Researcher: The target is an anti-sigma factor antagonist from Thermomonosporaceae: MTPQHHPAQPAGTGLTRERLSDHTVIAVSGALDSASTPFLRERLHVALRDPGMYVIIDLSGVTSCDASGLAMLVGARRRMEANGTPLTLARPRPRTARLLRSTGLLHAFSGRPRVGPARATGPDPRSAAA

The starting minibinder is: PTPAELARRTRAYLRALRREGPGSERMLREFLRLLEDFDELVWAIPRSGHPSAESVRAIRETHRLLNEIFAE

The two are predicted to dock like this:
């Protein structure tokens, strides 16, 4: 007789956290939609405590993503950036990657652009009056 | 913002998208702000203790509008 006490979670939906020496990897799986995001949002808030130097959200297990899912990811990035912690997305499946690209968010999550300022400057432009 | 203000902003964004089309940097930045504000409200409202029926309705409408924006 197998004891059955498992929670009523949607199959294939989940979030796992792996803390490494200087960063955290969060793997998300399943559909990111209005049915799953109340559950996932709470798990994500807990998982983002004590993130280290940066966070990677691994999207390889994400099967679909709607506006609720995207809002959850964008909100998490805003919160981490407010604390000075970069957050990037990794390994989106083609459908999810297409969504991120078409909404203009792919660049927002691909890390900091390292192309440099369009203007190479010796003095800092925002404090040039100094 | 309040839930009602966010619903109004989201509705206005959808109208502008349908009239002018996507592609401007300002439109993309506003879309990001709508998503950020939506996430913050959805997180905060259950923790406020007793959300009003009007607030719940506004959040539900915002979610519907955001999905329409995705479909475009």
């Amino acid at each position: 007789m197998t004891p059955q006490h498992h929670p009523a979670q949607p199959a294939g939906t989940g979030l796992t956290r792996e803390r490494l020496s200087d960063h955290t990897v969060i793997a998300v799986s399943g559909a990111l939609d209005s049915a799953s995001t109340p559950f996932l949002r709470e798990r994500l808030h807990v998982a983002l405590r004590d993130p280290g130097m940066y966070v990677i959200i691994d999207l390889s297990g994400v099967t679909s993503c709607d506006a609720s899912g995207l809002a959850m990811l964008v909100g998490a990035r805003r919160r981490m950036e407010a604390n000075g912690t970069p957050l990037t997305l990794a390994r989106p499946r083609p459908r999810t990657a297409r969504l991120l690209r078409s909404t203009g968010l792919l660049h927002a999550f691909s890390g900091r652009p390292r192309v440099g300022p369009a203007r190479a400057t010796g003095p800092d432009p925002r404090s040039a009056a100094a | 913002p309040t839930p009602a203000e966010l619903a109004r902003r989201t509705r206005a964004y959808l109208r502008a998208l349908r009239r002018e089309g996507p592609g401007s940097e300002r439109m993309l930045r506003e879309f990001l702000r709508l998503l950020e504000d939506f996430d913050e409200l959805v997180w905060a409202i259950p923790r406020s203790g007793h959300p009003s029926a009007e607030s719940v309705r506004a959040i539900r409408e915002t979610h519907r509008l955001l999905n329409e924006i995705f479909a475009e």

Modeller: All structures and effects on binding discussed here are computed, not measured.

Researcher: Would the binder with p.Leu66Val + p.Asn67Arg + p.Phe70Ile be a stronger or a weaker candidate?

Modeller: Neither; its predicted binding is equivalent. Binder position 67 trades a hydrogen bond to the target's Ala67 backbone for a salt bridge with neighbouring Asp66. Val66 still touches target Ala67, while the smaller Ile70 loses target Asp66 and Thr103. Gains and losses may cancel, and the starting design remains the reference.

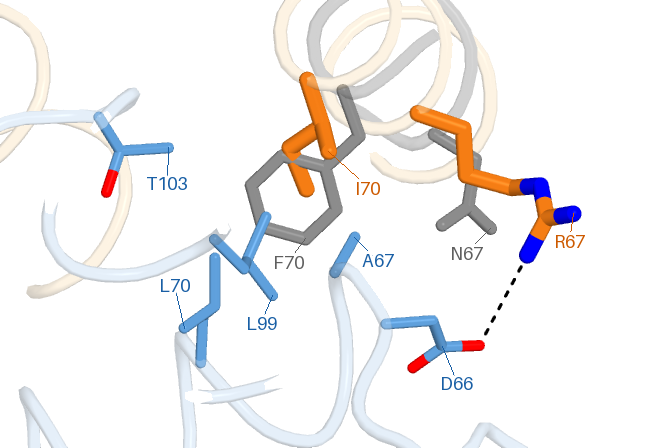
Binder p.Phe70Ile and p.Asn67Arg, old side chains gray and new ones orange, with target Asp66, Ala67 and Leu99 in blue. Only one of the repeated predictions is pictured each time, with dashes for its possible hydrogen bonds; some don't hold up in repeat predictions, and the text doesn't count them.

Researcher: Is p.Phe38Ile + p.Asp39Leu + p.Trp43Glu an upgrade over the reference?

Modeller: No, it's a large predicted downgrade. In the reference, binder Phe38 rests on target Ala71, Asp39 pairs with target Arg41 and Arg79, and Trp43 lies against target Arg41, Glu42 and His45. This design cannot be placed reliably, so its new contacts are unknown.

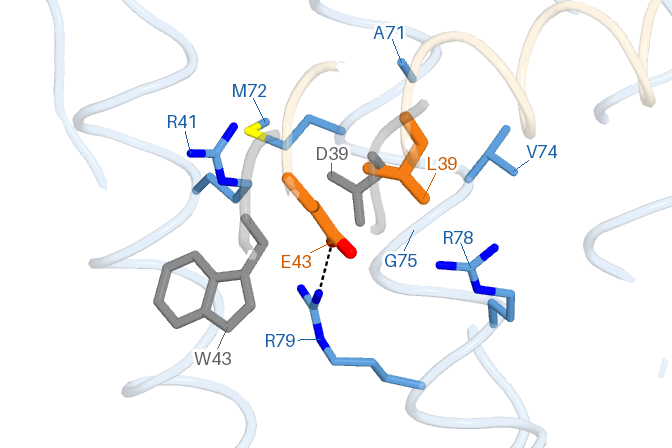
Binder p.Asp39Leu and p.Trp43Glu, with target Arg41, Ala71 and Arg79.

Researcher: Suppose someone swaps in p.Phe38Trp + p.Trp43Asn. Would that improve binding?

Modeller: No, modelled binding falls sharply. Trp38 adds contact with target Ser68, but Asn43 only grazes target Arg41, and binder Arg47 loses its salt bridge to target Glu42. Removing the broad ring at 43 is a plausible cause, though not isolated here.

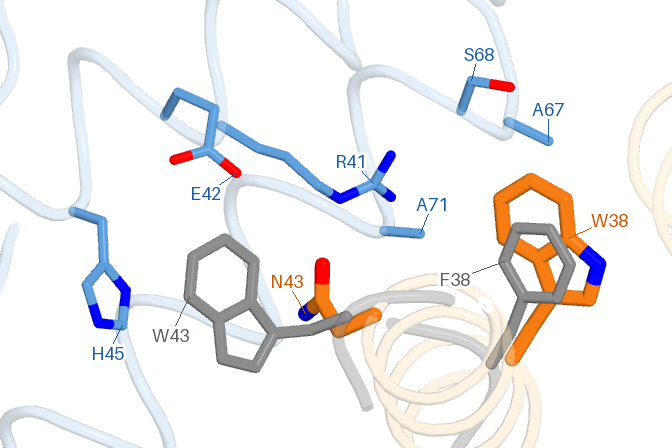
Binder p.Phe38Trp and p.Trp43Asn, with target Arg41, Glu42, His45 and Ser68.

Researcher: With p.Trp43Asn + p.Asn67His + p.Phe70Arg, would this become a poorer binder?

Modeller: Yes, a far poorer one, by prediction. Asn43 retains only target Arg41, and His67 lacks the backbone hydrogen bond. Arg70 gives up target Ala67, Leu70 and Thr103, a largely nonpolar patch that probably suits a charge badly.

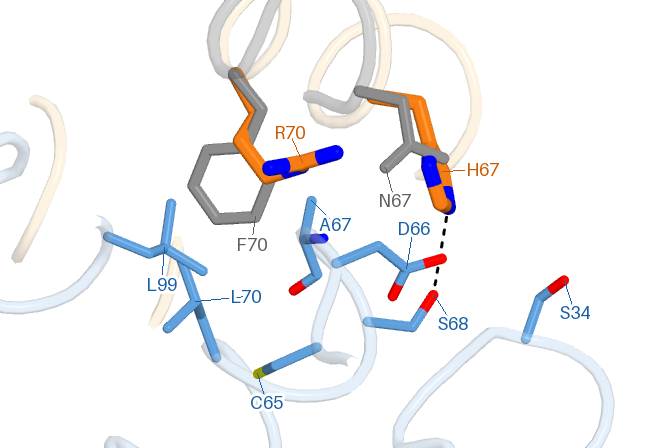
Binder p.Phe70Arg and p.Asn67His, with target Asp66, Ala67, Leu70 and Leu99.

Researcher: Should I expect p.Asp39Glu + p.His63Arg to leave binding intact, or change it?

Modeller: Expect it to stay about intact. Glu39 loses target Arg79 but keeps the salt bridge to target Arg41, so retaining an acid may be enough. Arg63 gives up histidine's hydrogen bond to target Ser68. The reference stays.

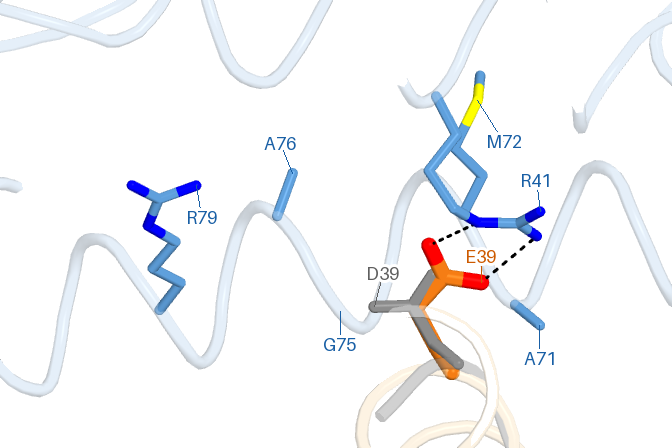
Binder p.Asp39Glu, with target Arg41, Met72 and Arg79.

Researcher: Would p.Pro22Arg make a stronger or a weaker candidate?

Modeller: Stronger, the prediction suggests, and it becomes the reference. Neither proline nor arginine at this binder loop position makes lasting contact with the target, so the contacts don't explain the gain.

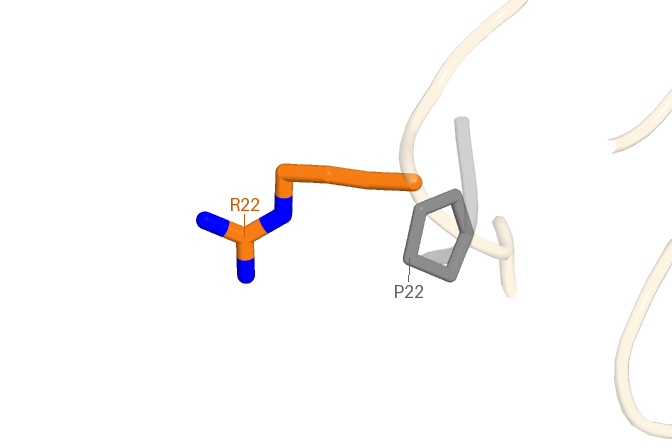
Binder p.Pro22Arg, with no target residue near enough to draw.

Researcher: Is p.Asp39Tyr + p.His63Tyr an upgrade over that reference?

Modeller: No, it's a steep downgrade in computed binding. Tyr63 touches more of the target and hydrogen-bonds to its Asp66, but neutral Tyr39 forfeits the salt bridges to target Arg41 and Arg79. Extra packing apparently cannot replace that charge pairing.

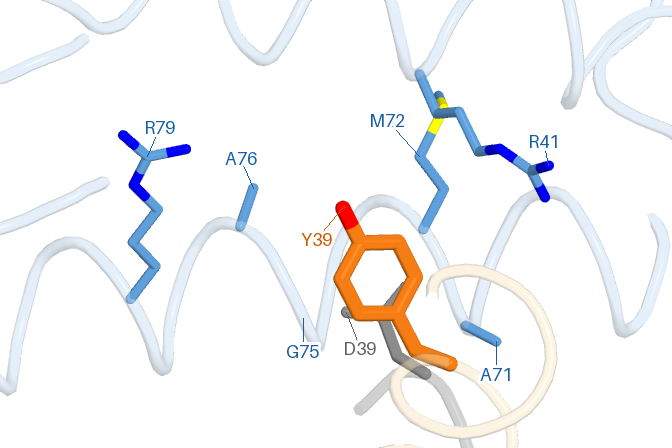
Binder p.Asp39Tyr, with target Arg41, Met72 and Arg79.

Researcher: Suppose p.Asn67Trp goes in alone. Would that be an upgrade?

Modeller: No, a predicted downgrade. The binder's asparagine hydrogen-bonds to the backbone of target Ala67, whereas tryptophan merely brushes that residue and adjacent Asp66. The likely cost is a polar contact lost without compensation, whereas the earlier Arg67 offers a salt bridge instead.

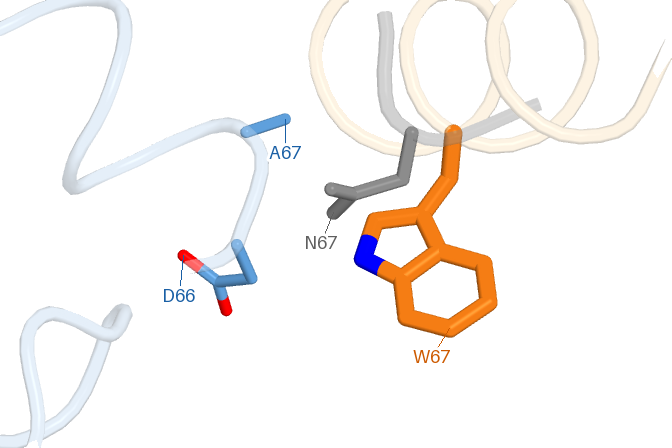
Binder p.Asn67Trp, with target Asp66 and Ala67.

Researcher: Suppose p.Leu35Phe + p.Asp37Glu + p.Arg47Glu were present. Would the binder be poorer?

Modeller: Yes, much poorer, as modelled. Phe35 adds contact with target Ala67 and Leu70, but Glu37 loses the salt bridge to target Arg78, and the charge reversal at 47 removes the one to target Glu42. Either the lost pairings or the bulkier ring could be responsible.

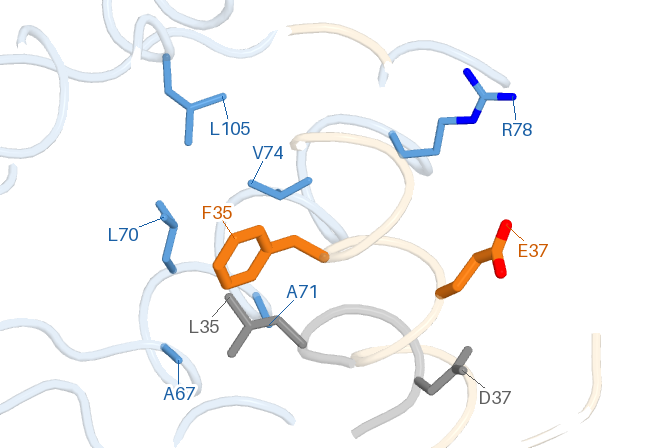
Binder p.Leu35Phe and p.Asp37Glu, with target Leu70, Val74 and Arg78.

Researcher: Should I expect p.Asp39Ile + p.Trp43His to change binding?

Modeller: Yes, expect a change much for the worse. The binder loses both the acid and the large ring that meet target Arg41. No trustworthy arrangement of the complex emerges to show what their replacements do.

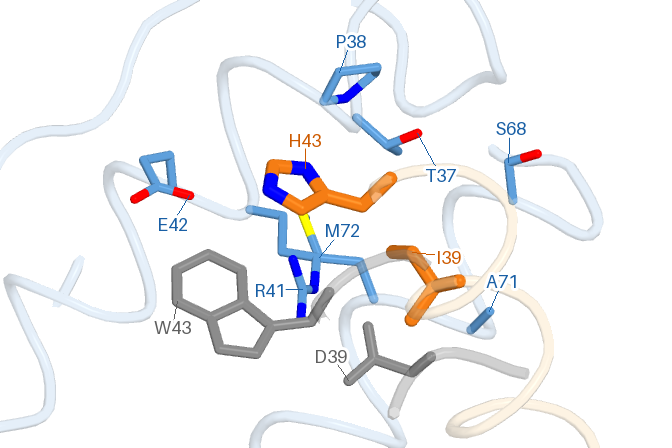
Binder p.Asp39Ile and p.Trp43His, with target Arg41, Glu42 and Ala71.

Researcher: Would the p.Phe31Gln + p.Asp39Tyr + p.Trp43Thr design be stronger or weaker?

Modeller: Far weaker, according to the prediction. Gln31 gains a hydrogen bond to the backbone of target Thr103, but Tyr39 forms no salt bridges and little Thr43 scarcely reaches target Arg41. Losses around that arginine probably outweigh the new bond.

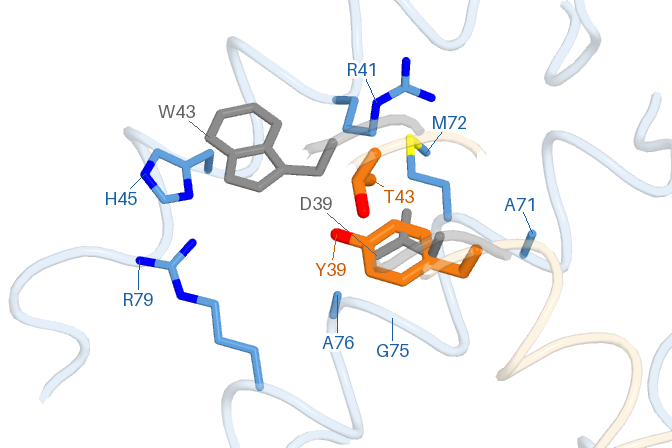
Binder p.Asp39Tyr and p.Trp43Thr, with target Arg41, His45 and Arg79.

Researcher: Is p.Val42Ser + p.Pro46Asp an upgrade for binding?

Modeller: Yes, a predicted upgrade, and both replacements join the reference. Ser42 gives up most of valine's contact with target Arg41. Where proline has no steady partner, however, Asp46 forms a salt bridge with that arginine and touches target Pro38. The added pairing may help, as may removing a proline from a helix, but neither replacement is tested alone.

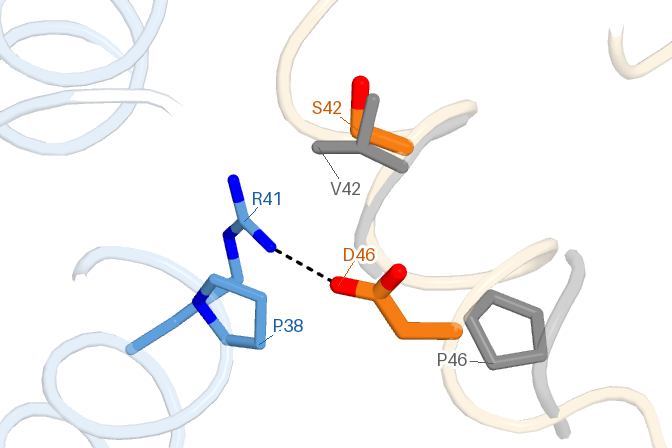
Binder p.Pro46Asp and p.Val42Ser, with target Pro38 and Arg41 and the old binder superimposed on the new pose.

Researcher: Suppose someone introduces p.Leu32Ala + p.Leu35His + p.Asp39Ile. Would that be an improvement?

Modeller: No, computed binding is far worse. The reference's two leucines cover a hydrophobic patch around target Val74 and Leu105, and its Asp39 pairs with target Arg41. The replacements remove nonpolar bulk and the acid together, but the resulting pose is too uncertain to interpret.

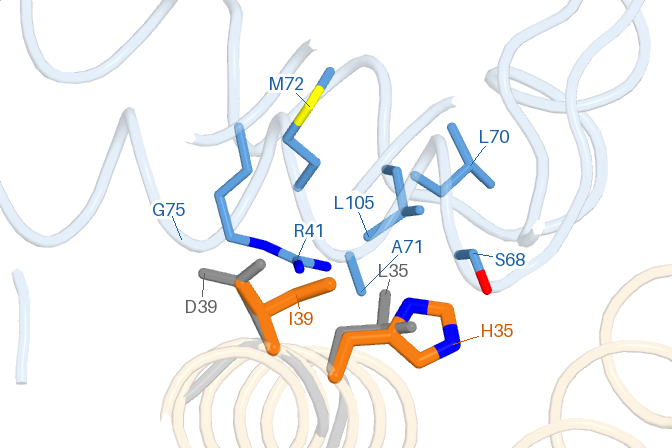
Binder p.Asp39Ile and p.Leu35His, overlaid on the earlier design's pose, with target Arg41, Ala71 and Leu105.

Researcher: Would p.Leu35Met + p.Asn67Leu + p.Phe70Tyr make a poorer binder?

Modeller: Yes, a much poorer one is predicted. Met35 exchanges target Leu105 for target Leu70, and Leu67's side chain cannot hydrogen-bond to the target backbone. Tyr70 keeps most of phenylalanine's contacts but brings a hydroxyl to a mostly nonpolar patch. Any of these could contribute.

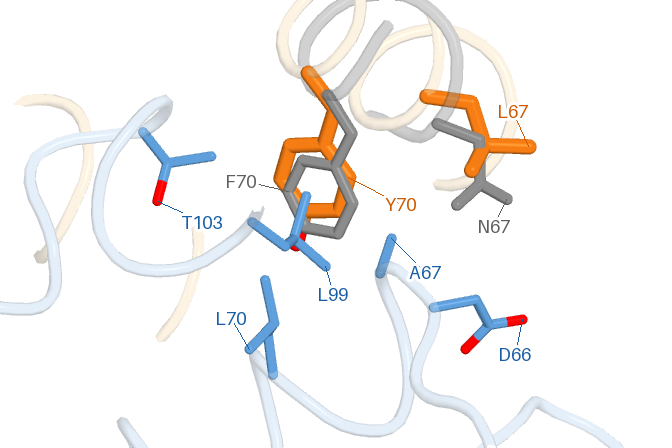
Binder p.Phe70Tyr and p.Asn67Leu, with target Ala67, Leu70 and Leu99.

Researcher: Should p.Arg29Met + p.Glu40Asp + p.Arg47Glu leave binding intact, or change it?

Modeller: Modelled binding stays roughly intact, and the reference is unchanged. Asp40 preserves the salt bridge to target Arg78. Binder positions 29 and 47 have no stable target partner before or after: in this reference, Arg47 no longer pairs with target Glu42.

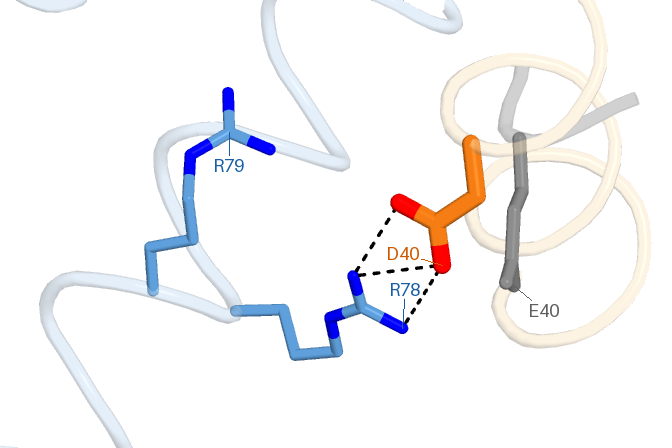
Binder p.Glu40Asp, with target Arg78 and Arg79.

Researcher: Would p.Leu28Val + p.Glu36Leu + p.Phe70Ile be a stronger or a weaker candidate?

Modeller: Stronger, by prediction, so it becomes the reference. Val28 still touches target Gly104. Leu36 lies against target Val74 and Arg78, although binder positions 36 and 40 both lose their salt bridges to that arginine. Ile70 keeps target Ala67, Leu70 and Leu99. Leucine may suit the surface around target Val74 better than glutamate, but the contributions cannot be separated.

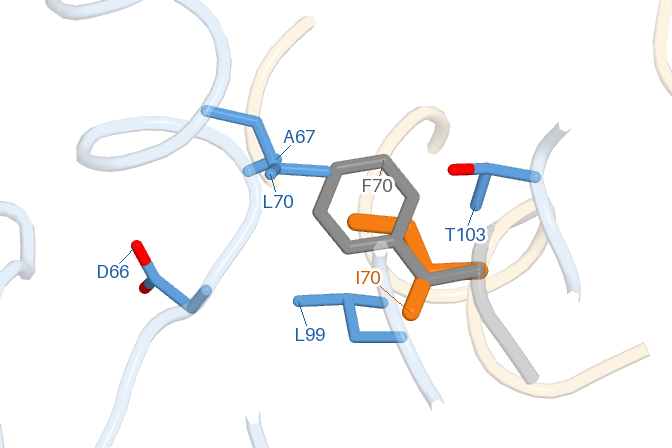
Binder p.Phe70Ile, with target Ala67, Leu70 and Leu99.

Researcher: Which design is best overall?

Modeller: The one carrying p.Pro22Arg + p.Leu28Val + p.Glu36Leu + p.Val42Ser + p.Pro46Asp + p.Phe70Ile. Its predicted binding is far better than the starting design's, and its interface is modelled with confidence.

Its sequence is: PTPAELARRTRAYLRALRREGRGSERMVREFLRLLLDFDELSWAIDRSGHPSAESVRAIRETHRLLNEIIAE

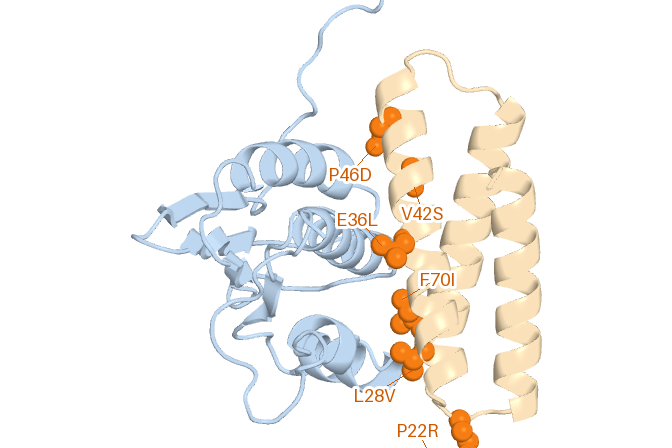
The whole final complex, target pale blue and binder pale orange, with side chains that differ from the start as orange spheres.

Researcher: What does this target want from a binder?

Modeller: The predictions favor surrounding target Arg41 from the binder's second helix, with an acid at 39, tryptophan at 43, and aspartate at 46 alongside serine at 42. Every design that loses the acid at 39 or the tryptophan fares far worse, though always with other replacements present.

They also favor nonpolar side chains along that helix: binder Phe31, Leu32, Leu35, Leu36 and Phe38 cover target Leu70, Ala71, Val74, Thr103 and Leu105. On the third helix, they favor a polar partner such as Asn67 for the target's Asp66 and Ala67, and isoleucine or phenylalanine at 70. Salt bridges to target Arg78 appear dispensable, at least in the final design.

The predictions argue against tryptophan at binder position 67 and, less directly, against putting polar groups at 35 or 70 or sacrificing the charge at 39 for extra packing.